A nanobody against a surface-adhesin E family protein from Parasutterella sp.

Target sequence: MNPAIRGFNARQNATPAGSNVPMPIFIPPIIAGHNTIQVTNDMYLIKTGMRKQGDKLQFWTLQNHSYTPDSKSAKVQFSVDCLARIYSPIALVTYPELDGKGKQIKSTTFDPKFRPIREKSAMDRLHELLCPKPKN

Starting nanobody sequence: QVQLQESGGGLVQAGGSLRLSCAASGYGIIIEDEGWYRQAPGKEREFVAAIINDEKLKYADSVKGRFTISRDNAKNTVYLQMNSLKPEDTAVYYCAASGFGSTTFPYWGQGTQVTVSS

Modelled complex:
Amino acid sequence: MNPAIRGFNARQNATPAGSNVPMPIFIPPIIAGHNTIQVTNDMYLIKTGMRKQGDKLQFWTLQNHSYTPDSKSAKVQFSVDCLARIYSPIALVTYPELDGKGKQIKSTTFDPKFRPIREKSAMDRLHELLCPKPKN
Amino acid sequence: QVQLQESGGGLVQAGGSLRLSCAASGYGIIIEDEGWYRQAPGKEREFVAAIINDEKLKYADSVKGRFTISRDNAKNTVYLQMNSLKPEDTAVYYCAASGFGSTTFPYWGQGTQVTVSS
């Protein structure tokens, strides 16, 4: 095992698992063929559970990615400021099977820390899909 | 399918400089962390430098003060500026990318050779 790889993976200021006093979060289910839009080969927008919080749009994605060695997919909630083109992850929920299937492994929330939306990224595609275009 | 492509490797004399680039293309998950690793012949791959959450920079002790990692978000490209190069910096350099908070790296480049002659 390469300890340097483990040592540089982001140690988010998320509430640690096992010491968490859970705040309930609503994690939208996947309703096959009904509530998702495929955005990339590995990522779907979950159309349900979207909400506006002030100037921020909050939404969930399903990402078919091993966030930990024991997971194959995750749901990640984001907050996006459409005009400022900044975003933050705000929740991460991992699953043992693709497509958010199986018993949830871990649920973590984060204080928002906004960063720019990168040009030609998966988040840029979500911004294009979800945010109104400015008039010129 | 994110693809990472390194460039900028080559042969350089000790004390010289090189800049490596890692351009990302295609679409996959939302990438938040990028890094550089290197592997010398007969040795295990080792960490060199990383950008975490678009802001926090980390370096291996062996390269601190000599190497600088940076990112151009408009070009979706990460750079490794390598100054004061030493023969022990000779290696294949790989870029890697991962999603936010991930402990695994799904995306790796093919590597670029850096050779530092004495």

Residues are numbered sequentially along each chain, without an antibody numbering scheme. All structures and binding effects here are computed estimates that only experiment could confirm.

The site combined a hydrophobic patch (target M43, F78, Y87, A122 and M123), a basic stretch (K113, R115 and R118) and a loop bearing H65 and Y67. The nanobody's CDR1 lay across the patch, acidic residues from CDR1 and CDR2 met the basic stretch, and CDR3 ran along the loop.

The first step combined the nanobody mutations I30V, D54W, S98G and T103Q. I30 had rested in the hydrophobic patch, D54 had paired with target R118, S98 had no lasting contact, and T103 had hydrogen-bonded to target N9 and Y67. The calculation favored the variant, which became the working design. In a shifted pose, V30 retained most of the patch, W54 lay against target R115, P116 and R118, and Q103 kept a backbone bond to Y67 while touching T68. Binder N73 gained a hydrogen bond to R118. Tryptophan's broad ring suits arginine and proline neighbors, though this step could not apportion credit.

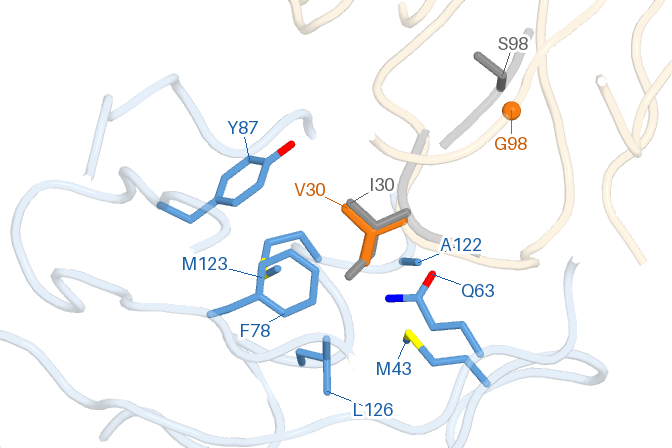
I30V and S98G near target M43, F78, Y87 and M123, with old side chains gray, new ones orange and target residues blue. Each close-up shows one of several predicted models, with close polar atoms joined by dashes; a bond that most other predictions lack is treated as absent in the text.

Next came G28K, V30T, G99R and S102A. The backbone of G28 had bonded to target T40, V30 had occupied the patch, G99 had grazed target H65 and Y67, and S102 had hydrogen-bonded to H65. This set was strongly disfavored, and no reliable pose emerged. A hydroxyl in the hydrophobic patch, or long side chains in place of glycines, may have been responsible.

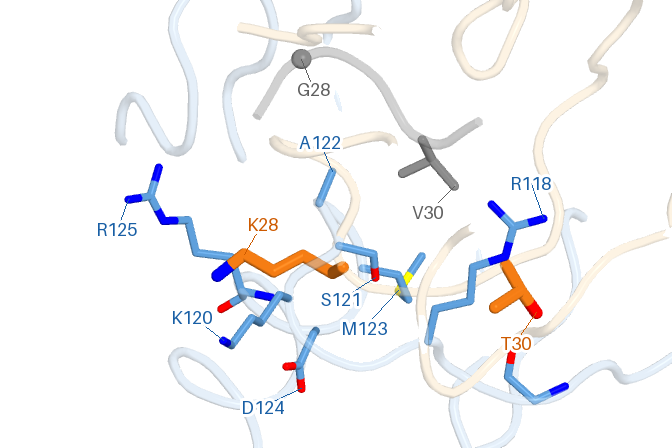
V30T and G28K overlaid on the earlier pose, near target K120, S121, A122 and M123.

Y27I, G28N, I52T and F100L followed. Y27 had leaned on target T40, K120, S121 and R125, G28 had bonded to T40, and F100 had covered target P89 and F110, while I52 had no stable partner. The calculation strongly disfavored them and could not place the nanobody with confidence. Exchanging aromatic rings for smaller aliphatic groups plausibly cost surface at both sites.

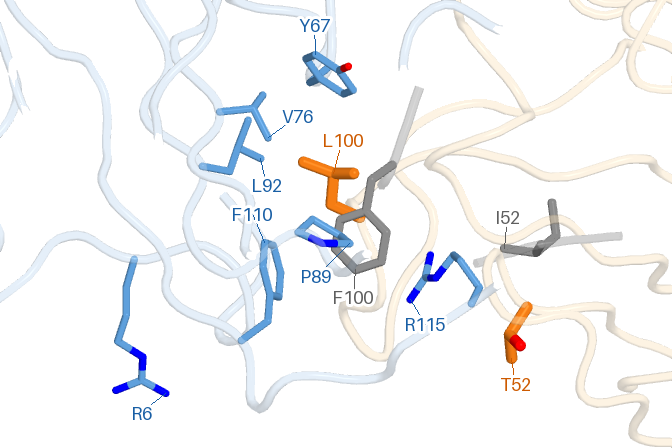
F100L and I52T with target Y67, V76, P89, L92 and F110.

G28S and V30Y then altered the glycine bonded to target T40 and the valine seated among target M43, F78, Y87 and M123. The pair was heavily disfavored, leaving the binding mode uncertain. Tyrosine may have been too large for a site that had accommodated isoleucine and valine, although the loss of glycine could also explain the result.

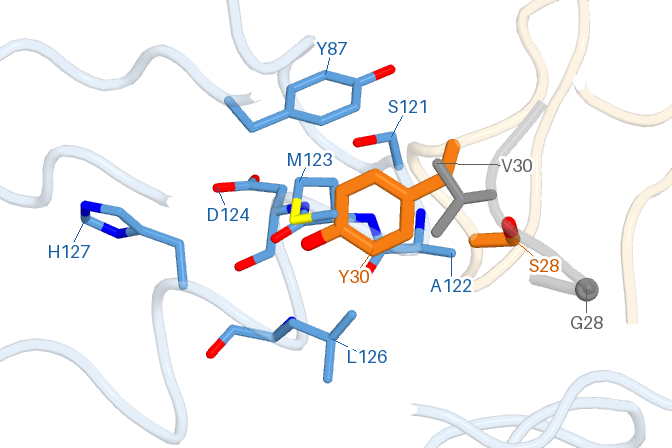
V30Y and G28S overlaid on the earlier pose, near target Y87, A122, M123 and L126.

Another step introduced I29L, E32S, Q103R and Y107Q. I29 had touched target Q63 and H65, and E32 had engaged target Y87 by a hydrogen bond and R115 by a salt bridge. Q103 had met target Y67 and T68, and Y107 had hydrogen-bonded to target D42. Again the calculation strongly disfavored the variant, with no dependable pose. Serine lacks the reach and charge of E32, one of several possible causes.

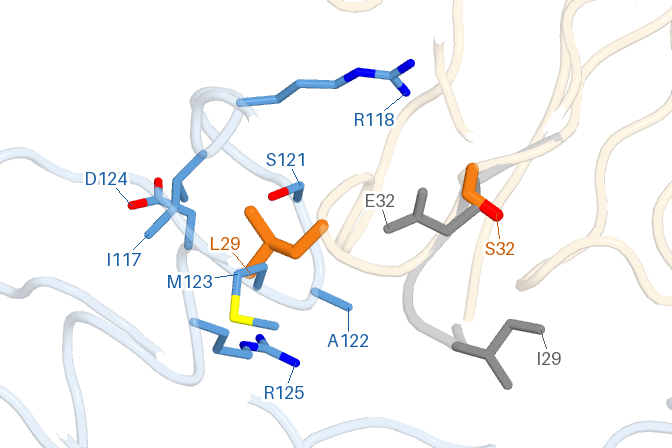
I29L and E32S overlaid on the earlier pose, near target R118, S121, A122 and M123.

D33N, W54G, G101F and S102L were tried together. D33 had no persistent contact, W54 had covered target R115, P116 and R118, G101 had brushed target Y67, and S102 had bonded to target H65. The result was disfavored. F101 reached target L92 and F110, and L102 met Y67, but G54 hardly touched R118 and binder N73 lost its bond to that arginine. The added CDR3 packing apparently failed to offset the losses.

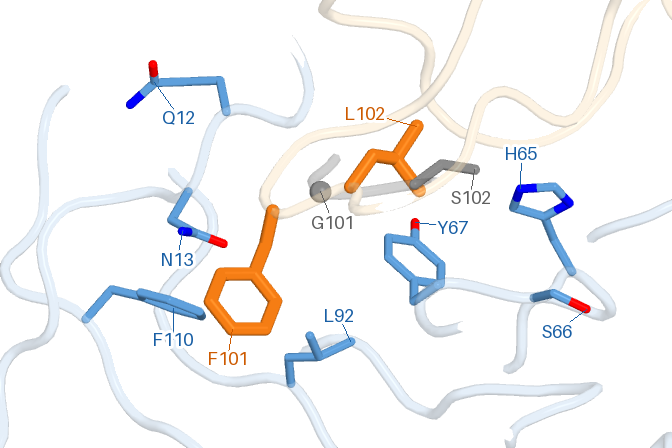
S102L and G101F with target H65, Y67, L92 and F110.

S102R and T104G replaced the hydroxyl-bearing residues that had bonded to target H65 and the backbone of target S66, respectively. Favored by the calculation, this variant became the working design. R102 kept a hydrogen bond to H65 and also rested against it, whereas G104 only skimmed target T68 and binder Q103 lost its contacts. Arginine's longer side chain or glycine's flexibility may have helped, but the contacts alone did not explain the gain.

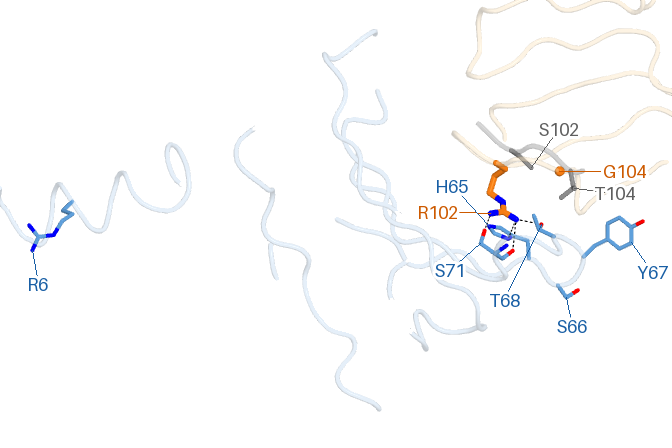
S102R and T104G with target H65, S66, Y67 and T68.

The following step made I31R, N53R, R102K and G104L. I31 had lightly touched target Y87 and R118, the backbone of N53 had bonded to target R115, R102 had engaged target H65, and G104 had lain near target T68. The combination was sharply disfavored and yielded no trustworthy pose. Placing new arginines beside the target's own may have caused repulsion.

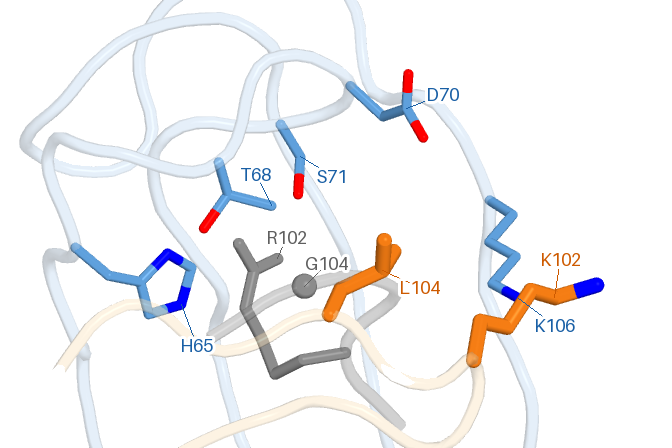
R102K and G104L overlaid on the earlier pose, near target H65, T68 and D70.

Y27G, I29L, E32M and Y107F came next. Y27 had spanned target T40, K120, S121 and R125, I29 had by now settled against target D42 and Q63, E32 had held target Y87 and R115, and Y107 had bonded to D42. The calculation weighed heavily against the variant and left its placement unresolved. It removed a ring, a carboxylate and a hydroxyl that had all been in use, so no single cause stood out.

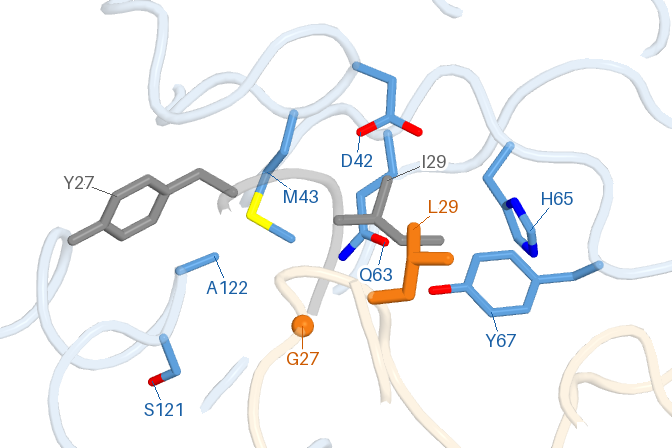
I29L and Y27G with target D42, Q63, H65 and S121.

E55D, made alone, shortened a side chain that had both lain against target K113 and formed a salt bridge with it. The calculation was essentially indifferent, and the working design kept E55. Aspartate preserved the salt bridge, although the packing and the bond from binder N73 to target R118 disappeared. Charge seemed to matter more than length here.

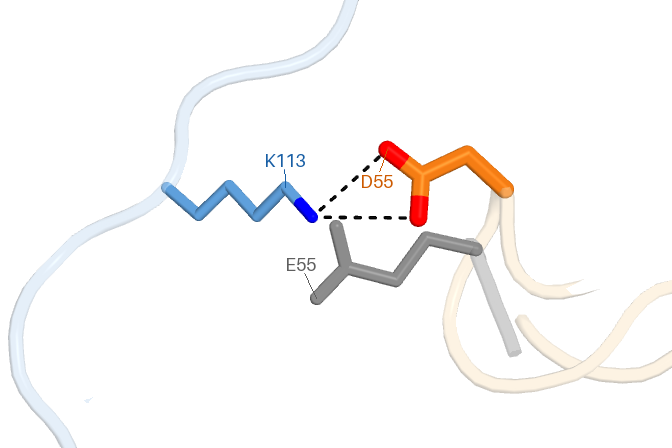
E55D with target K113.

F105V changed a residue that had made only glancing contact with target Y67. It was strongly disfavored. V105 scarcely reached target S66, the pose moved, and CDR2 lost contacts with target K113, R115 and P116. Such distant effects suggested that the phenylalanine supported the nanobody's own loop structure and thereby its orientation.

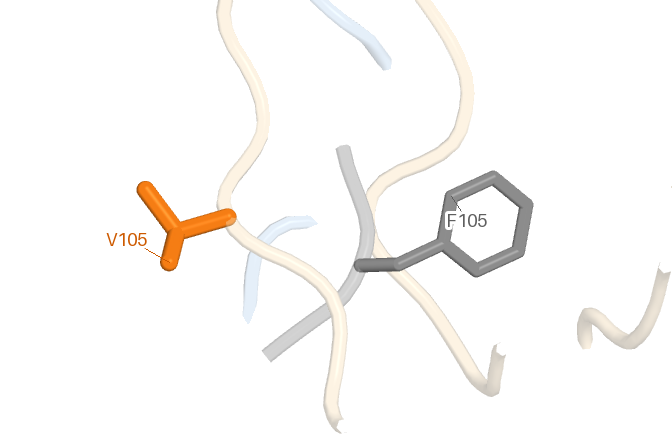
F105V, with the old binder laid onto the new pose and no target residue close enough to be drawn.

W54E exchanged the ring lying on target R115, P116 and R118 for an acid. The calculation strongly disfavored the exchange. E54 did form a salt bridge with R118, as the original aspartate had, but the pose shifted and binder N53, N73 and N76 lost hydrogen bonds to target R115, R118 and E119, respectively. Broad packing apparently served this basic surface better than another exposed ion pair, consistent with the earlier D54W and W54G variants.

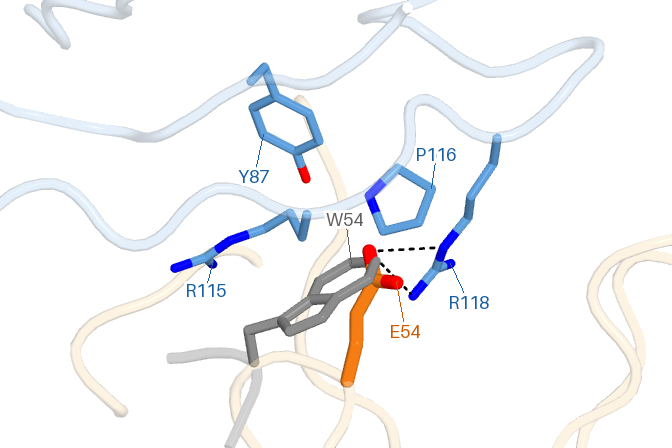
W54E with target Y87, R115, P116 and R118.

E34P was then paired with E55D, altering the salt-bridge partners of target R118 and K113, respectively. This variant was strongly disfavored and had no well-defined pose. Since E55D alone had been neutral, proline was the likely cause, either by removing the charge or by distorting the backbone.

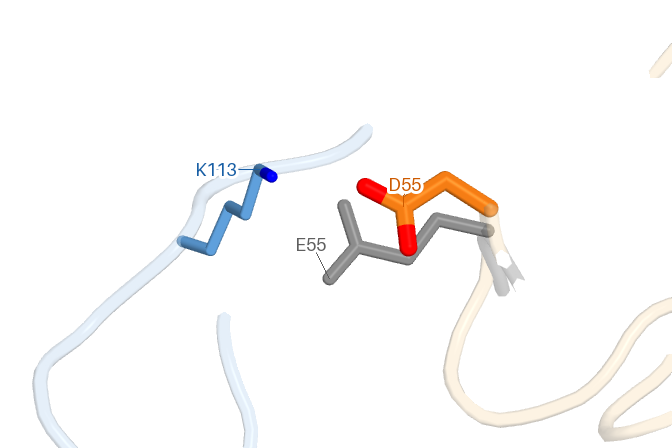
E55D overlaid on the earlier pose, with target K113.

Y107V, another single mutation, replaced the tyrosine hydrogen-bonded to target D42. The calculation disfavored it by a wide margin, and no convincing complex formed. Valine offers neither the hydroxyl nor the ring, and either might have been needed. The glutamine and phenylalanine tried earlier had also appeared in disfavored variants, though alongside other mutations.

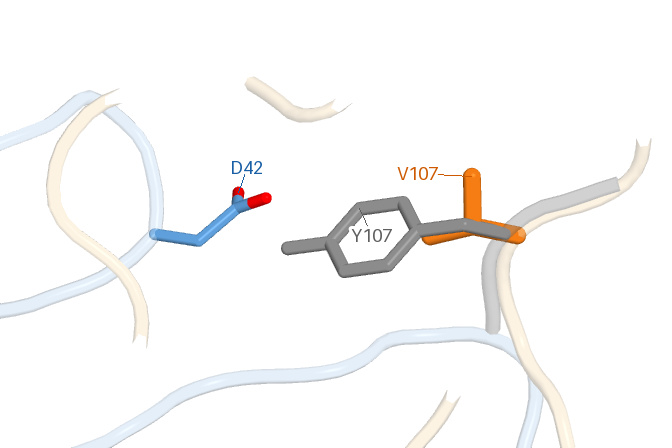
Y107V overlaid on the earlier pose, with target D42.

G26H, Y27R, E32D and F105Y made up the next step. G26 had grazed target K120, Y27 had rested on target T40, K120, S121 and R125, E32 had engaged target Y87 and R115, and F105 had brushed target Y67. The set was strongly disfavored, with the pose undetermined. Arginine near K120 and R125 may have been repelled, and aspartate may have fallen short of E32's partners.

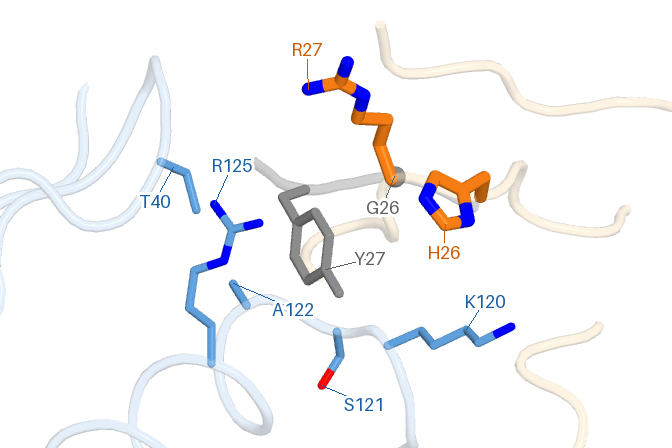
Y27R and G26H overlaid on the earlier pose, near target T40, K120 and R125.

D33S changed a CDR1 residue with no sustained contact with the target. The calculation favored it, and it was carried into the working design. S33 likewise had no lasting partner, and binder E55 lost its packing on target K113 while keeping the salt bridge, so contacts did not account for the gain. Serine may have suited the loop's conformation better. D33N had been tried only among other mutations, leaving the role of charge open.

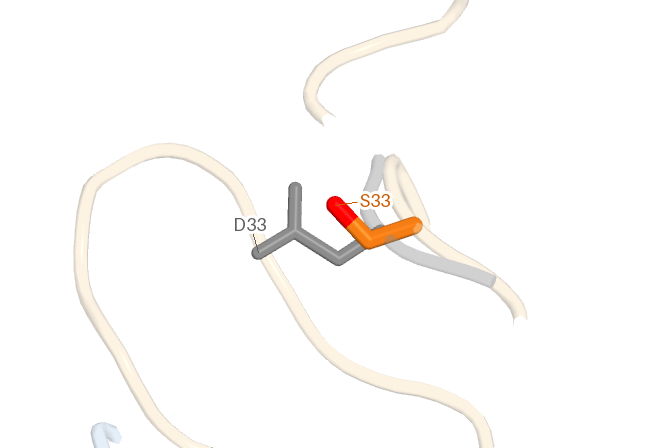
D33S, with no target residue close enough to be drawn.

The best design overall carried I30V, D33S, D54W, S98G, S102R, T103Q and T104G. The calculation strongly favored it over the starting nanobody and placed its interface with confidence.

Final nanobody sequence: QVQLQESGGGLVQAGGSLRLSCAASGYGIVIESEGWYRQAPGKEREFVAAIINWEKLKYADSVKGRFTISRDNAKNTVYLQMNSLKPEDTAVYYCAAGGFGRQGFPYWGQGTQVTVSS

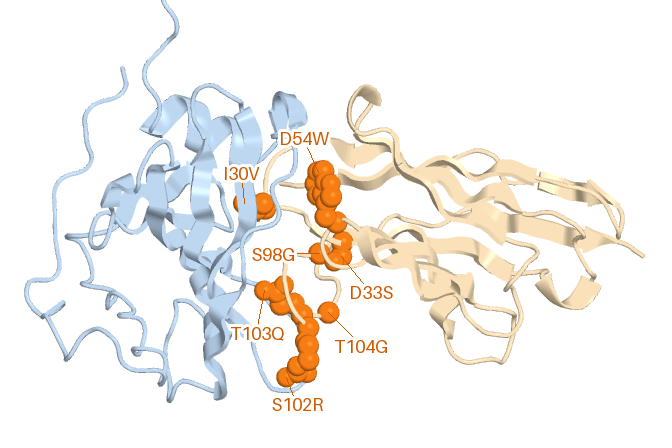
The whole final complex, with the target pale blue, the binder pale orange and side chains that differ from the start as orange spheres.

For this target, the predictions favored a CDR1 with a compact hydrophobic residue at position 30 in the patch around target M43, F78, Y87 and M123, preceded by binder Y27, G28 and I29, although these were changed only in groups. They favored meeting the basic stretch with both charge and packing: binder E32 toward target R115, E34 toward R118, either acid at position 55 toward K113, and tryptophan at position 54 across R115, P116 and R118. In CDR3, the preferred design kept F100 on target P89 and F110, and Y107 bonded to target D42. Residues with little steady contact in the final model also counted, notably S33, F105 and the pair R102 and G104.

The clearest mutations to avoid, by these predictions, were an acid at position 54, valine at position 105 or 107, and probably proline at position 34. Grouped mutations gave weaker warnings against replacing G28, putting bulky or polar side chains at position 30, and bringing positive charge near the target's arginines and lysines.